The target is an HNH endonuclease from Bacillales: MAEFEFLPTPKPNHKRFKPTQKQHTSISNKVDKEAYRRASEAGYVCCERCGCSRPKHWFERCHMINASQYGTGKAPWNIVILCGPKTATGTCHNWADETAEGRAWKVDKQAELFIYYTVGEGQEHWK

The starting antibody Fv, numbered sequentially along each chain: VH: QVQLVQSGAEVKKPGASVKVSCKASGYTFTAHWMHWVRQAPGQGLEWMGYINHRLNTPKYNEKFKGKATMTSDTSASTAYMELSSLRSDDTAVYYCARIGTDGIGLGYWGQGTTVTVSS VL: DIVMTQSPSTLSASVGDRVTITCKASQSVYDMFAWYQQKPGKAPKLLISDATTLQSGVPSRFSGSGSGTEFTLTISSLQPDDFATYFCQQLYNTPYTFGQGTKLEIK

Predicted structure:
């Protein structure tokens, strides 16, 4: 009796992609440029919470809806520029992520930025 | 050379309103927020709020919500603060101020606008 | 609101004295803190940003120290030009409250 080697059944197609958390939450180059354009003057960045003007290396990009909560990195209303580092208490980034007041501020700031890009002056800077 | 030049003194009756202006020069107006601070006669300083000119969004000290309205005209590099329903206890010097270039703190101030409310 | 409490309210001192003004915050404001000088009829002048950073054009006899809840302004050798009212301010959380002021007088 000849034994035929069965061709393996093709594995089911990989699930049609949802973006991975990293793909969805990573900040696109387009959003990065726009967030820094919005927050910058003449080689200095202004913190979007406290208004302090400093060289760029003082700053970090902060998700309004956190990356750990699947907040998008593809919309400029979900990203603000804050003084960092996030891991140091007393910085605006730490405050925004690690305090109840900061988390409430992020909700309001996201709504403000959404209006800026859909109704306000930001329309000329985003699609 | 950063300069903040405010409008002149005002004398008003109770119930009126007043609009104080602050014209900025020597920097990109929309790159920096404008703060407003008041000082009643013989008293200390009170922070009233700020406005982010790029987003045209103010943040008020709760004490002054409904009393003060902060706006700006970016084409004229000018911030405004309007006080409504004036009372005698609104008599004060009103300052516009901007954060300085080295760290946190109000490094640039207007000369102040005296608002006097008397019957 | 974060309450900023200055002490003393009034300080009498002579030229050449070392003077110290203290400001206490009702909660930590970290280093988001500034000192101002104000003379009668004039706008405030920023002396110190970030609790310790001396501003350009401010004499080196002025210094700031502290972080968190307790801050100190020191004038190492008082000069005639230093008689004024001094204010602290926190800029950590809105409203960005000032201390009530310390009047530094000649005596």
């Amino acid at each position: 009796m000849a034994e035929f080697e069965f061709l393996p059944t093709p594995k089911p197609n990989h699930k049609r992609f949802k973006p991975t958390q990293k793909q969805h939450t990573s900040i696109s180059n387009k959003v990065d440029k726009e967030a820094y354009r919005r927050a910058s003057e003449a080689g200095y960045v202004c913190c979007e919470r406290c208004g302090c003007s400093r060289p760029k290396h003082w700053f970090e990009r902060c998700h309004m809806i956190n990356a750990s909560q699947y907040g998008t990195g593809k919309a400029p209303w979900n990203i603000v520029i804050l003084c960092g580092p996030k891991t140091a208490t007393g910085t605006c980034h730490n405050w925004a992520d690690e305090t109840a007041e900061g988390r409430a501020w992020k909700v309001d700031k996201q709504a403000e930025l959404f209006i800026y890009y859909t109704v306000g002056e930001g329309q000329e800077h985003w699609k | 050379q950063v300069q903040l030049v405010q409008s002149g003194a005002e004398v008003k009756k109770p119930g009126a309103s007043v609009k104080v202006s602050c014209k900025a020069s020597g920097y990109t107006f929309t790159a920096h927020w404008m703060h407003w601070v008041r000082q009643a006669p013989g008293q200390g300083l009170e922070w009233m709020g700020y406005i982010n000119h790029r987003l045209n969004t103010p943040k008020y000290n709760e004490k002054f919500k409904g009393k003060a309205t902060m706006t700006s005209d970016t084409s004229a590099s000018t911030a405004y603060m309007e006080l409504s329903s004036l009372r005698s206890d609104d008599t004060a010097v009103y300052y516009c101020a901007r954060i300085g270039t080295d760290g946190i703190g109000l490094g640039y101030w207007g000369q102040g606008t005296t608002v006097t409310v008397s019957s | 609101d974060i309450v900023m409490t200055q002490s003393p309210s009034t300080l009498s001192a002579s030229v050449g004295d070392r003077v110290t003004i203290t400001c206490k915050a009702s909660q930590s404001v970290y280093d988001m803190f500034a000192w101002y000088q104000q003379k009668p009829g004039k706008a405030p002048k920023l002396l110190i940003s970030d609790a310790t950073t001396l501003q350009s054009g401010v004499p080196s006899r002025f210094s700031g120290s502290g972080s968190g809840t307790e801050f100190t302004l020191t004038i190492s050798s008082l000069q005639p030009d230093d008689f004024a009212t001094y204010f602290c301010q926190q800029l950590y959380n809105t409203p960005y409250t000032f201390g009530q002021g310390t009047k530094l007088e000649i005596k």

Binding has not been measured, so every structure and effect described here is a computed prediction.

The first design makes the mutations VH R54→F and VL N93→D, and it ranks far lower than the start. In the starting complex, VH R54 lies against target R38 and hydrogen bonds to the backbone of target R38 and S40, while VL N93 hydrogen bonds to target R49 and W95. The variant has no reliable placement on the target, so its contacts are unknown. A phenylalanine side chain cannot donate hydrogen bonds, and aspartate replaces a neutral amide with a charge, so either mutation could be responsible.

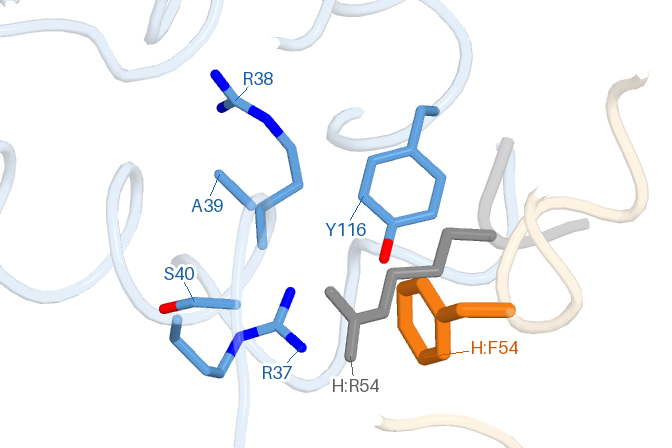
VH R54→F near target R38, S40 and Y116, with the old side chain in gray, the new one in orange and target residues in blue. Each close-up shows one of several predicted models, with close polar atoms joined by dashes; the text counts only contacts that most of the models share.

Combining VH R54→F with VL M32→E and VL N93→K also ranks far lower than the start. Besides altering the same hydrogen-bonding positions, this design puts a carboxylate where VL M32 rests against target C50. The model cannot settle on a complex. Burying that charge may be costly, though the phenylalanine shared with the first design is just as plausible a cause.

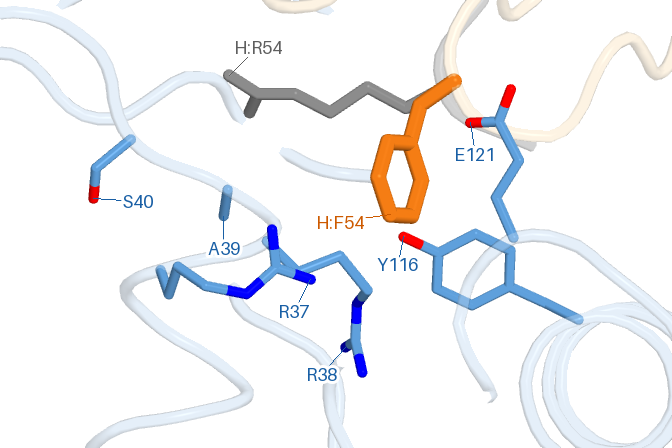
VH R54→F, overlaid on the earlier design's pose, near target R38, S40, Y116 and E121.

With VH A31→E alone, the design ranks lower than the start. The small alanine sits against target E41. No dependable structure emerges for the variant, but a longer, negative side chain would probably crowd and repel that glutamate. The start remains the best design so far.

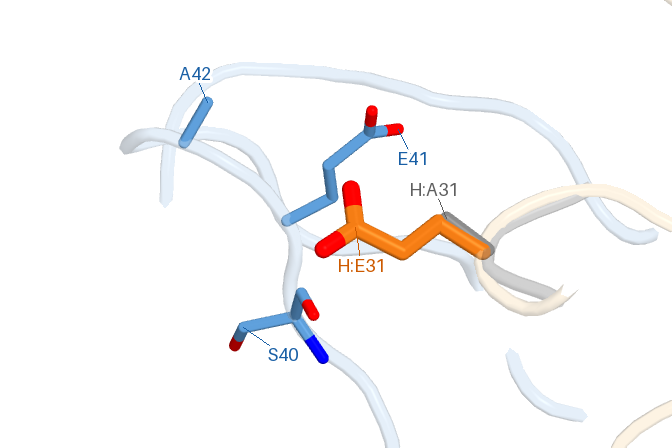
VH A31→E, overlaid on the earlier design's pose, beside target S40, E41 and A42.

The next design brings together VH H32→R, VH R54→K and VH I104→S, and ranks far higher. Where VH H32 hydrogen bonds to target E41, the arginine lies against target C46 and hydrogen bonds to target S53. VH K54 keeps its predecessor's contact with target R38 and the bonds to the backbone of R38 and S40, and adds a salt bridge to target E41. VH S104 gives up the isoleucine's contact with target C50 and only grazes target C52 and R54. Elsewhere, VL Y92 loses contact with target W95. The new polar interactions plausibly outweigh the lost packing, although no single mutation can take the credit. All three are carried forward.

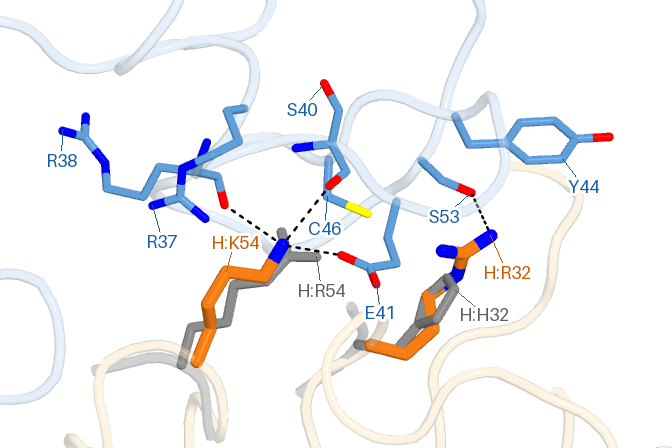
VH R54→K and VH H32→R, with target R38, S40, E41, C46 and S53.

On this new background, VH R32→Q, VH W33→H and VH I99→M give a design that ranks far lower. The replaced residues cover one continuous stretch of the target: VH R32 meets C46 and S53, VH W33 spreads across E48, R49, C50 and G51, and VH I99 touches C52. The variant's position is uncertain. Glutamine lacks arginine's charge and reach, histidine offers a smaller face than tryptophan, and methionine is more flexible than isoleucine, so each could loosen the fit.

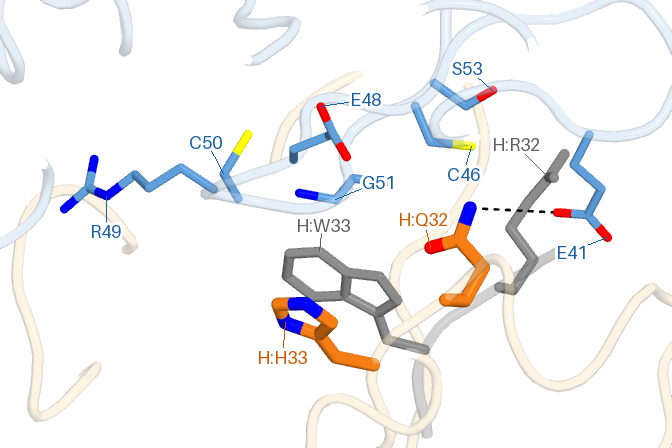
VH W33→H and VH R32→Q, with target E41, C46, E48 through G51 and S53.

Pairing VH A31→S with VH W33→Y ranks far lower than the best design so far. Serine adds a hydroxyl where alanine meets target E41, and tyrosine puts a single ring where the indole spans target E48 through G51. No trustworthy complex is predicted. Aromatic character alone may be insufficient at VH 33, though the serine could also contribute.

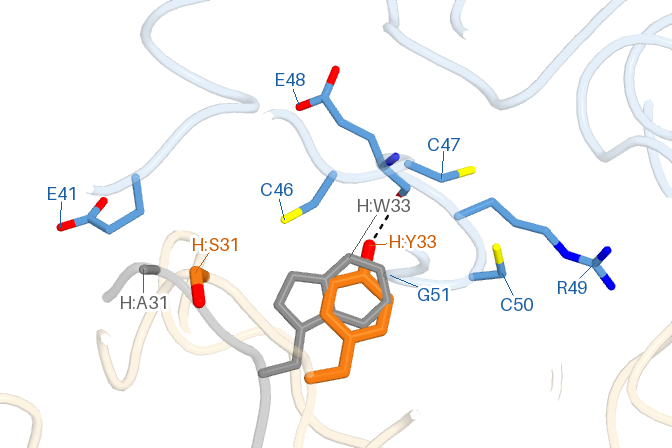
VH W33→Y and VH A31→S, with target E41 and C46 through G51.

A design carrying VH W33→A, VH S104→I and VL Y30→H likewise ranks far lower. Alanine removes the ring that covers target E48 through G51, histidine replaces a tyrosine resting on target T89 and G90, and isoleucine returns in place of a serine that hardly meets the target. The new contacts cannot be read with confidence. Every replacement of VH W33 accompanies a large drop, which suggests that its broad surface matters, but none tests it alone.

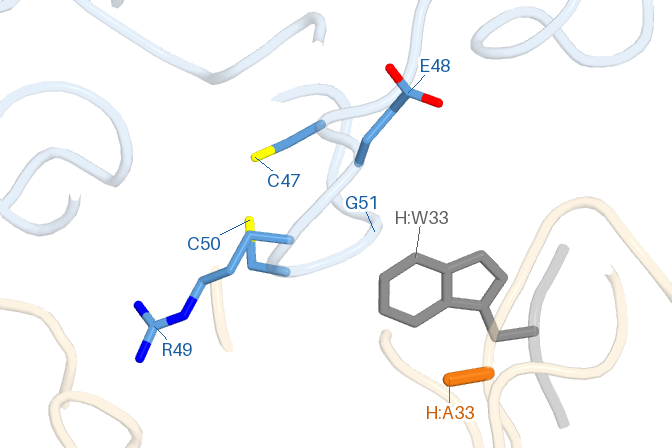
VH W33→A beside target C47 through G51.

When VH K54→I is joined by VH G103→T, the design ranks lower. Isoleucine lies against target R38 and Y116, but loses lysine's hydrogen bonds to the target backbone and its salt bridge to target E41. VH T103 forms a main-chain hydrogen bond with the backbone of target S53, which glycine only brushes. Nearby, target E41 gains a backbone hydrogen bond with VH T28 and a salt bridge with VH R32, VH D102 meets target Y44, and VH I99 leaves target C52. Losing the charged donor at VH 54 may cost more than these gains return. Neither mutation is kept.

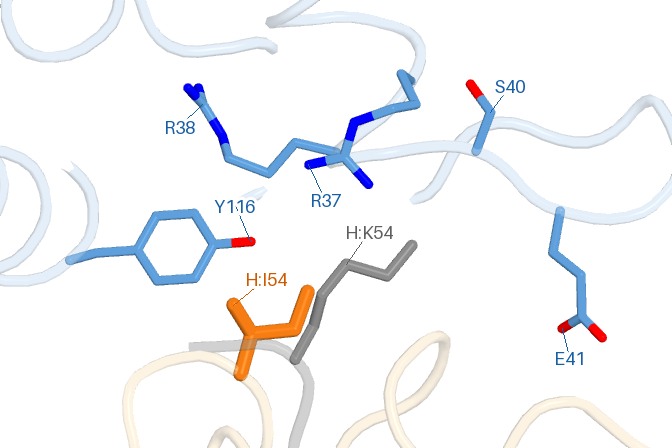
VH K54→I among target R38, S40, E41 and Y116.

Together, VH G103→D and VL T53→S rank higher than the best design so far. VH D103 makes the same backbone-to-backbone bond with target S53 as the threonine, this time with VH K54 retained. VL 53 has no persistent target contact as either residue. VH T28 gains a hydrogen bond to target E41, VH K54 reaches target Y116, and VH I99 meets target G51. In exchange, VH K54 loses its bond to target S40 and its salt bridge to target E41, and VL M32 leaves target C50.

Pairing with the target strand at S53 is a plausible source of the gain. Aspartate may also suit the positive charge of neighbouring target R54, although no salt bridge between them appears. The effects of the two mutations are not separated, and both are carried forward.

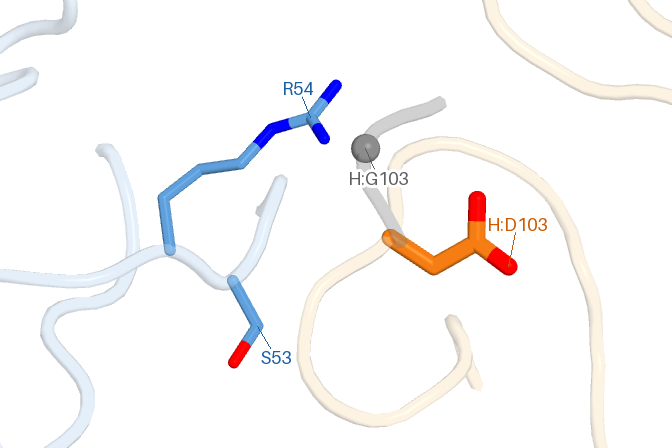
VH G103→D beside target S53 and R54, with the old binder overlaid on the new pose.

The design that adds VH T101→M, VL D31→Q and VL Y92→L ranks far lower. Beforehand, VH T101 touches target Y44, VL Y92 rests on target G90 and makes a backbone hydrogen bond to target R49, and VL D31 has no lasting contact. Afterwards the model finds no convincing arrangement, leaving the cause unresolved among the three.

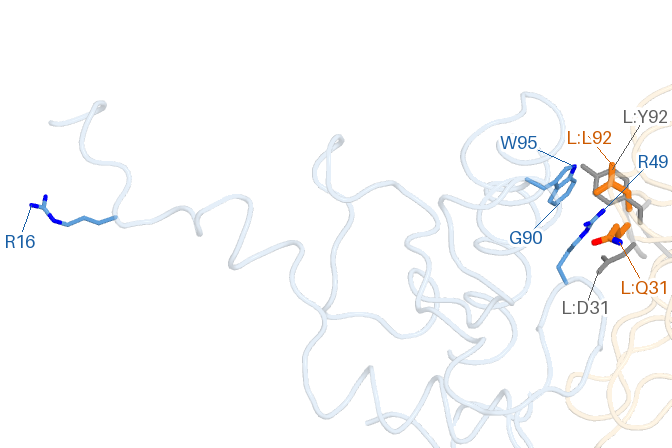
VL Y92→L and VL D31→Q, with target R16, R49, G90 and W95.

On its own, VL Y92→L also ranks far lower than the best design so far. This mutation is therefore enough to produce a large drop, though that does not show its earlier companions to be harmless. The complex is again uncertain. Leucine could in principle keep a backbone bond to target R49, so the likelier loss is the flat ring against target G90, which may also hold the binder's loop in position.

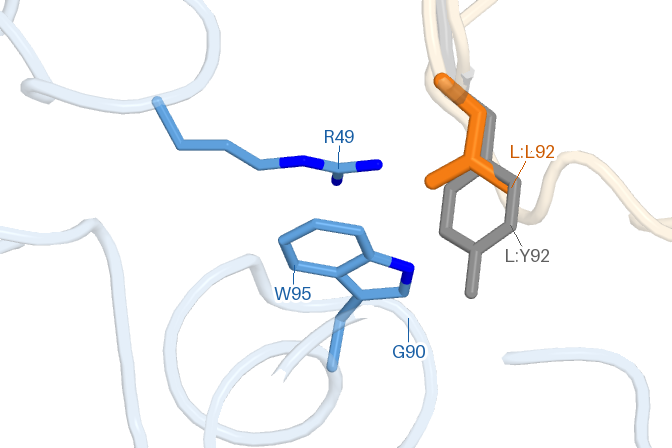
VL Y92→L, overlaid on the earlier design's pose, near target R49, G90 and W95.

Introducing VH D103→H and VL S28→M yields a design that ranks far lower. Histidine loses the backbone pairing with target S53 and only skims target C52 and R54, while VL 28 has no stable contact before or after. VH T28 loses a hydrogen bond to target E41, and VH R32 shifts its packing from target C46 to S53. VH K54 bonds to the backbone of target R37 and S40 instead of R38. The side chain at VH 103 thus seems to influence whether the main chain can pair, perhaps through bulk or charge, although an indirect effect of the VL mutation is not excluded.

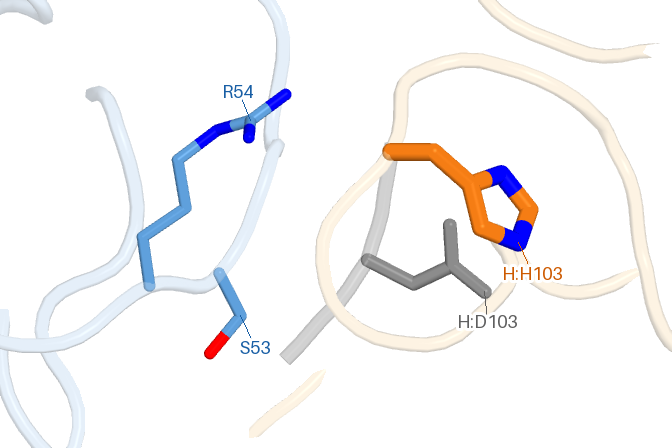
VH D103→H beside target S53 and R54.

With the reversions VH K54→R and VH D103→G, plus VL L91→Y, the design ranks far lower. In the best design so far, VH K54 bonds to the backbone of target R38 and lies against R38 and Y116, despite the nearby positive charge of target R37. VH D103 pairs with target S53, and VL L91 makes no consistent contact. The variant cannot be placed reliably. Glycine may loosen the loop, arginine may fit less well than lysine, or tyrosine may disturb the antibody's own packing.

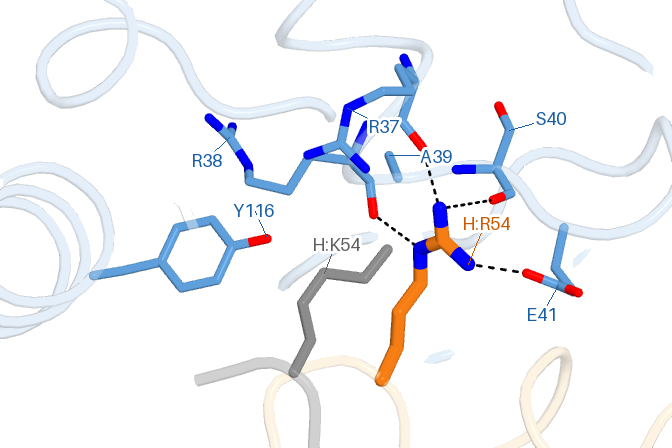
VH K54→R among target R37, R38, S40, E41 and Y116.

The single mutation VH N52→D ranks higher and is kept. The asparagine has no regular target contact, and the aspartate makes only glancing contact with target K109. Attraction between the opposite charges is a reasonable inference, but no salt bridge is seen, and the contacts alone do not explain the gain.

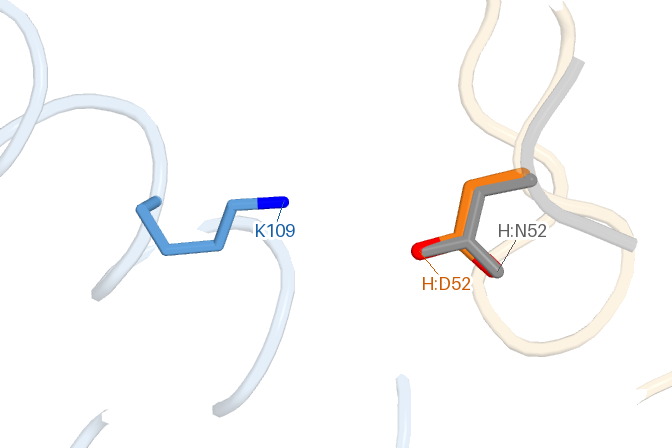
VH N52→D near target K109.

This is the best design overall. It ranks far higher than the start, has a confidently predicted interface, and carries VH H32→R, VH N52→D, VH R54→K, VH G103→D, VH I104→S and VL T53→S.

Its sequence is: VH: QVQLVQSGAEVKKPGASVKVSCKASGYTFTARWMHWVRQAPGQGLEWMGYIDHKLNTPKYNEKFKGKATMTSDTSASTAYMELSSLRSDDTAVYYCARIGTDDSGLGYWGQGTTVTVSS VL: DIVMTQSPSTLSASVGDRVTITCKASQSVYDMFAWYQQKPGKAPKLLISDATSLQSGVPSRFSGSGSGTEFTLTISSLQPDDFATYFCQQLYNTPYTFGQGTKLEIK

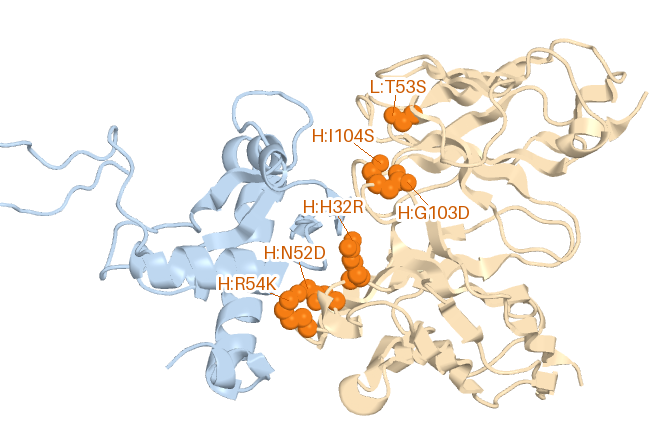
The whole final complex, with the target in pale blue, the binder in pale orange and side chains that differ from the start as orange spheres.

The predictions favor a binder that covers the target's stretch from C46 to R54 with both packing and hydrogen bonds. That means a broad tryptophan at VH 33 over target E48 through G51, with VH I99 against target G51 and C52. A long, positive arginine at VH 32 reaches target C46 and S53 and forms a salt bridge with target E41. The backbones of VH D102 and D103 pair with target S53, while VL D50 meets the charge of target R54.

Around that centre, they favor a small alanine at VH 31 beside target E41, a lysine at VH 54 donating to the backbone of target R38, and an aspartate at VH 52 near target K109. Tyrosines at VL 30 and VL 92 cover the target loop at T89 and G90, and VL N93 hydrogen bonds to target R49.

The clearest things to avoid are glutamate at VH 31 and leucine at VL 92, each of which lowers the ranking on its own. Smaller residues at VH 33, nonpolar residues at VH 54, histidine at VH 103 and charged residues at VL 93 also look unfavorable in the predictions, though that evidence comes only from combined mutations.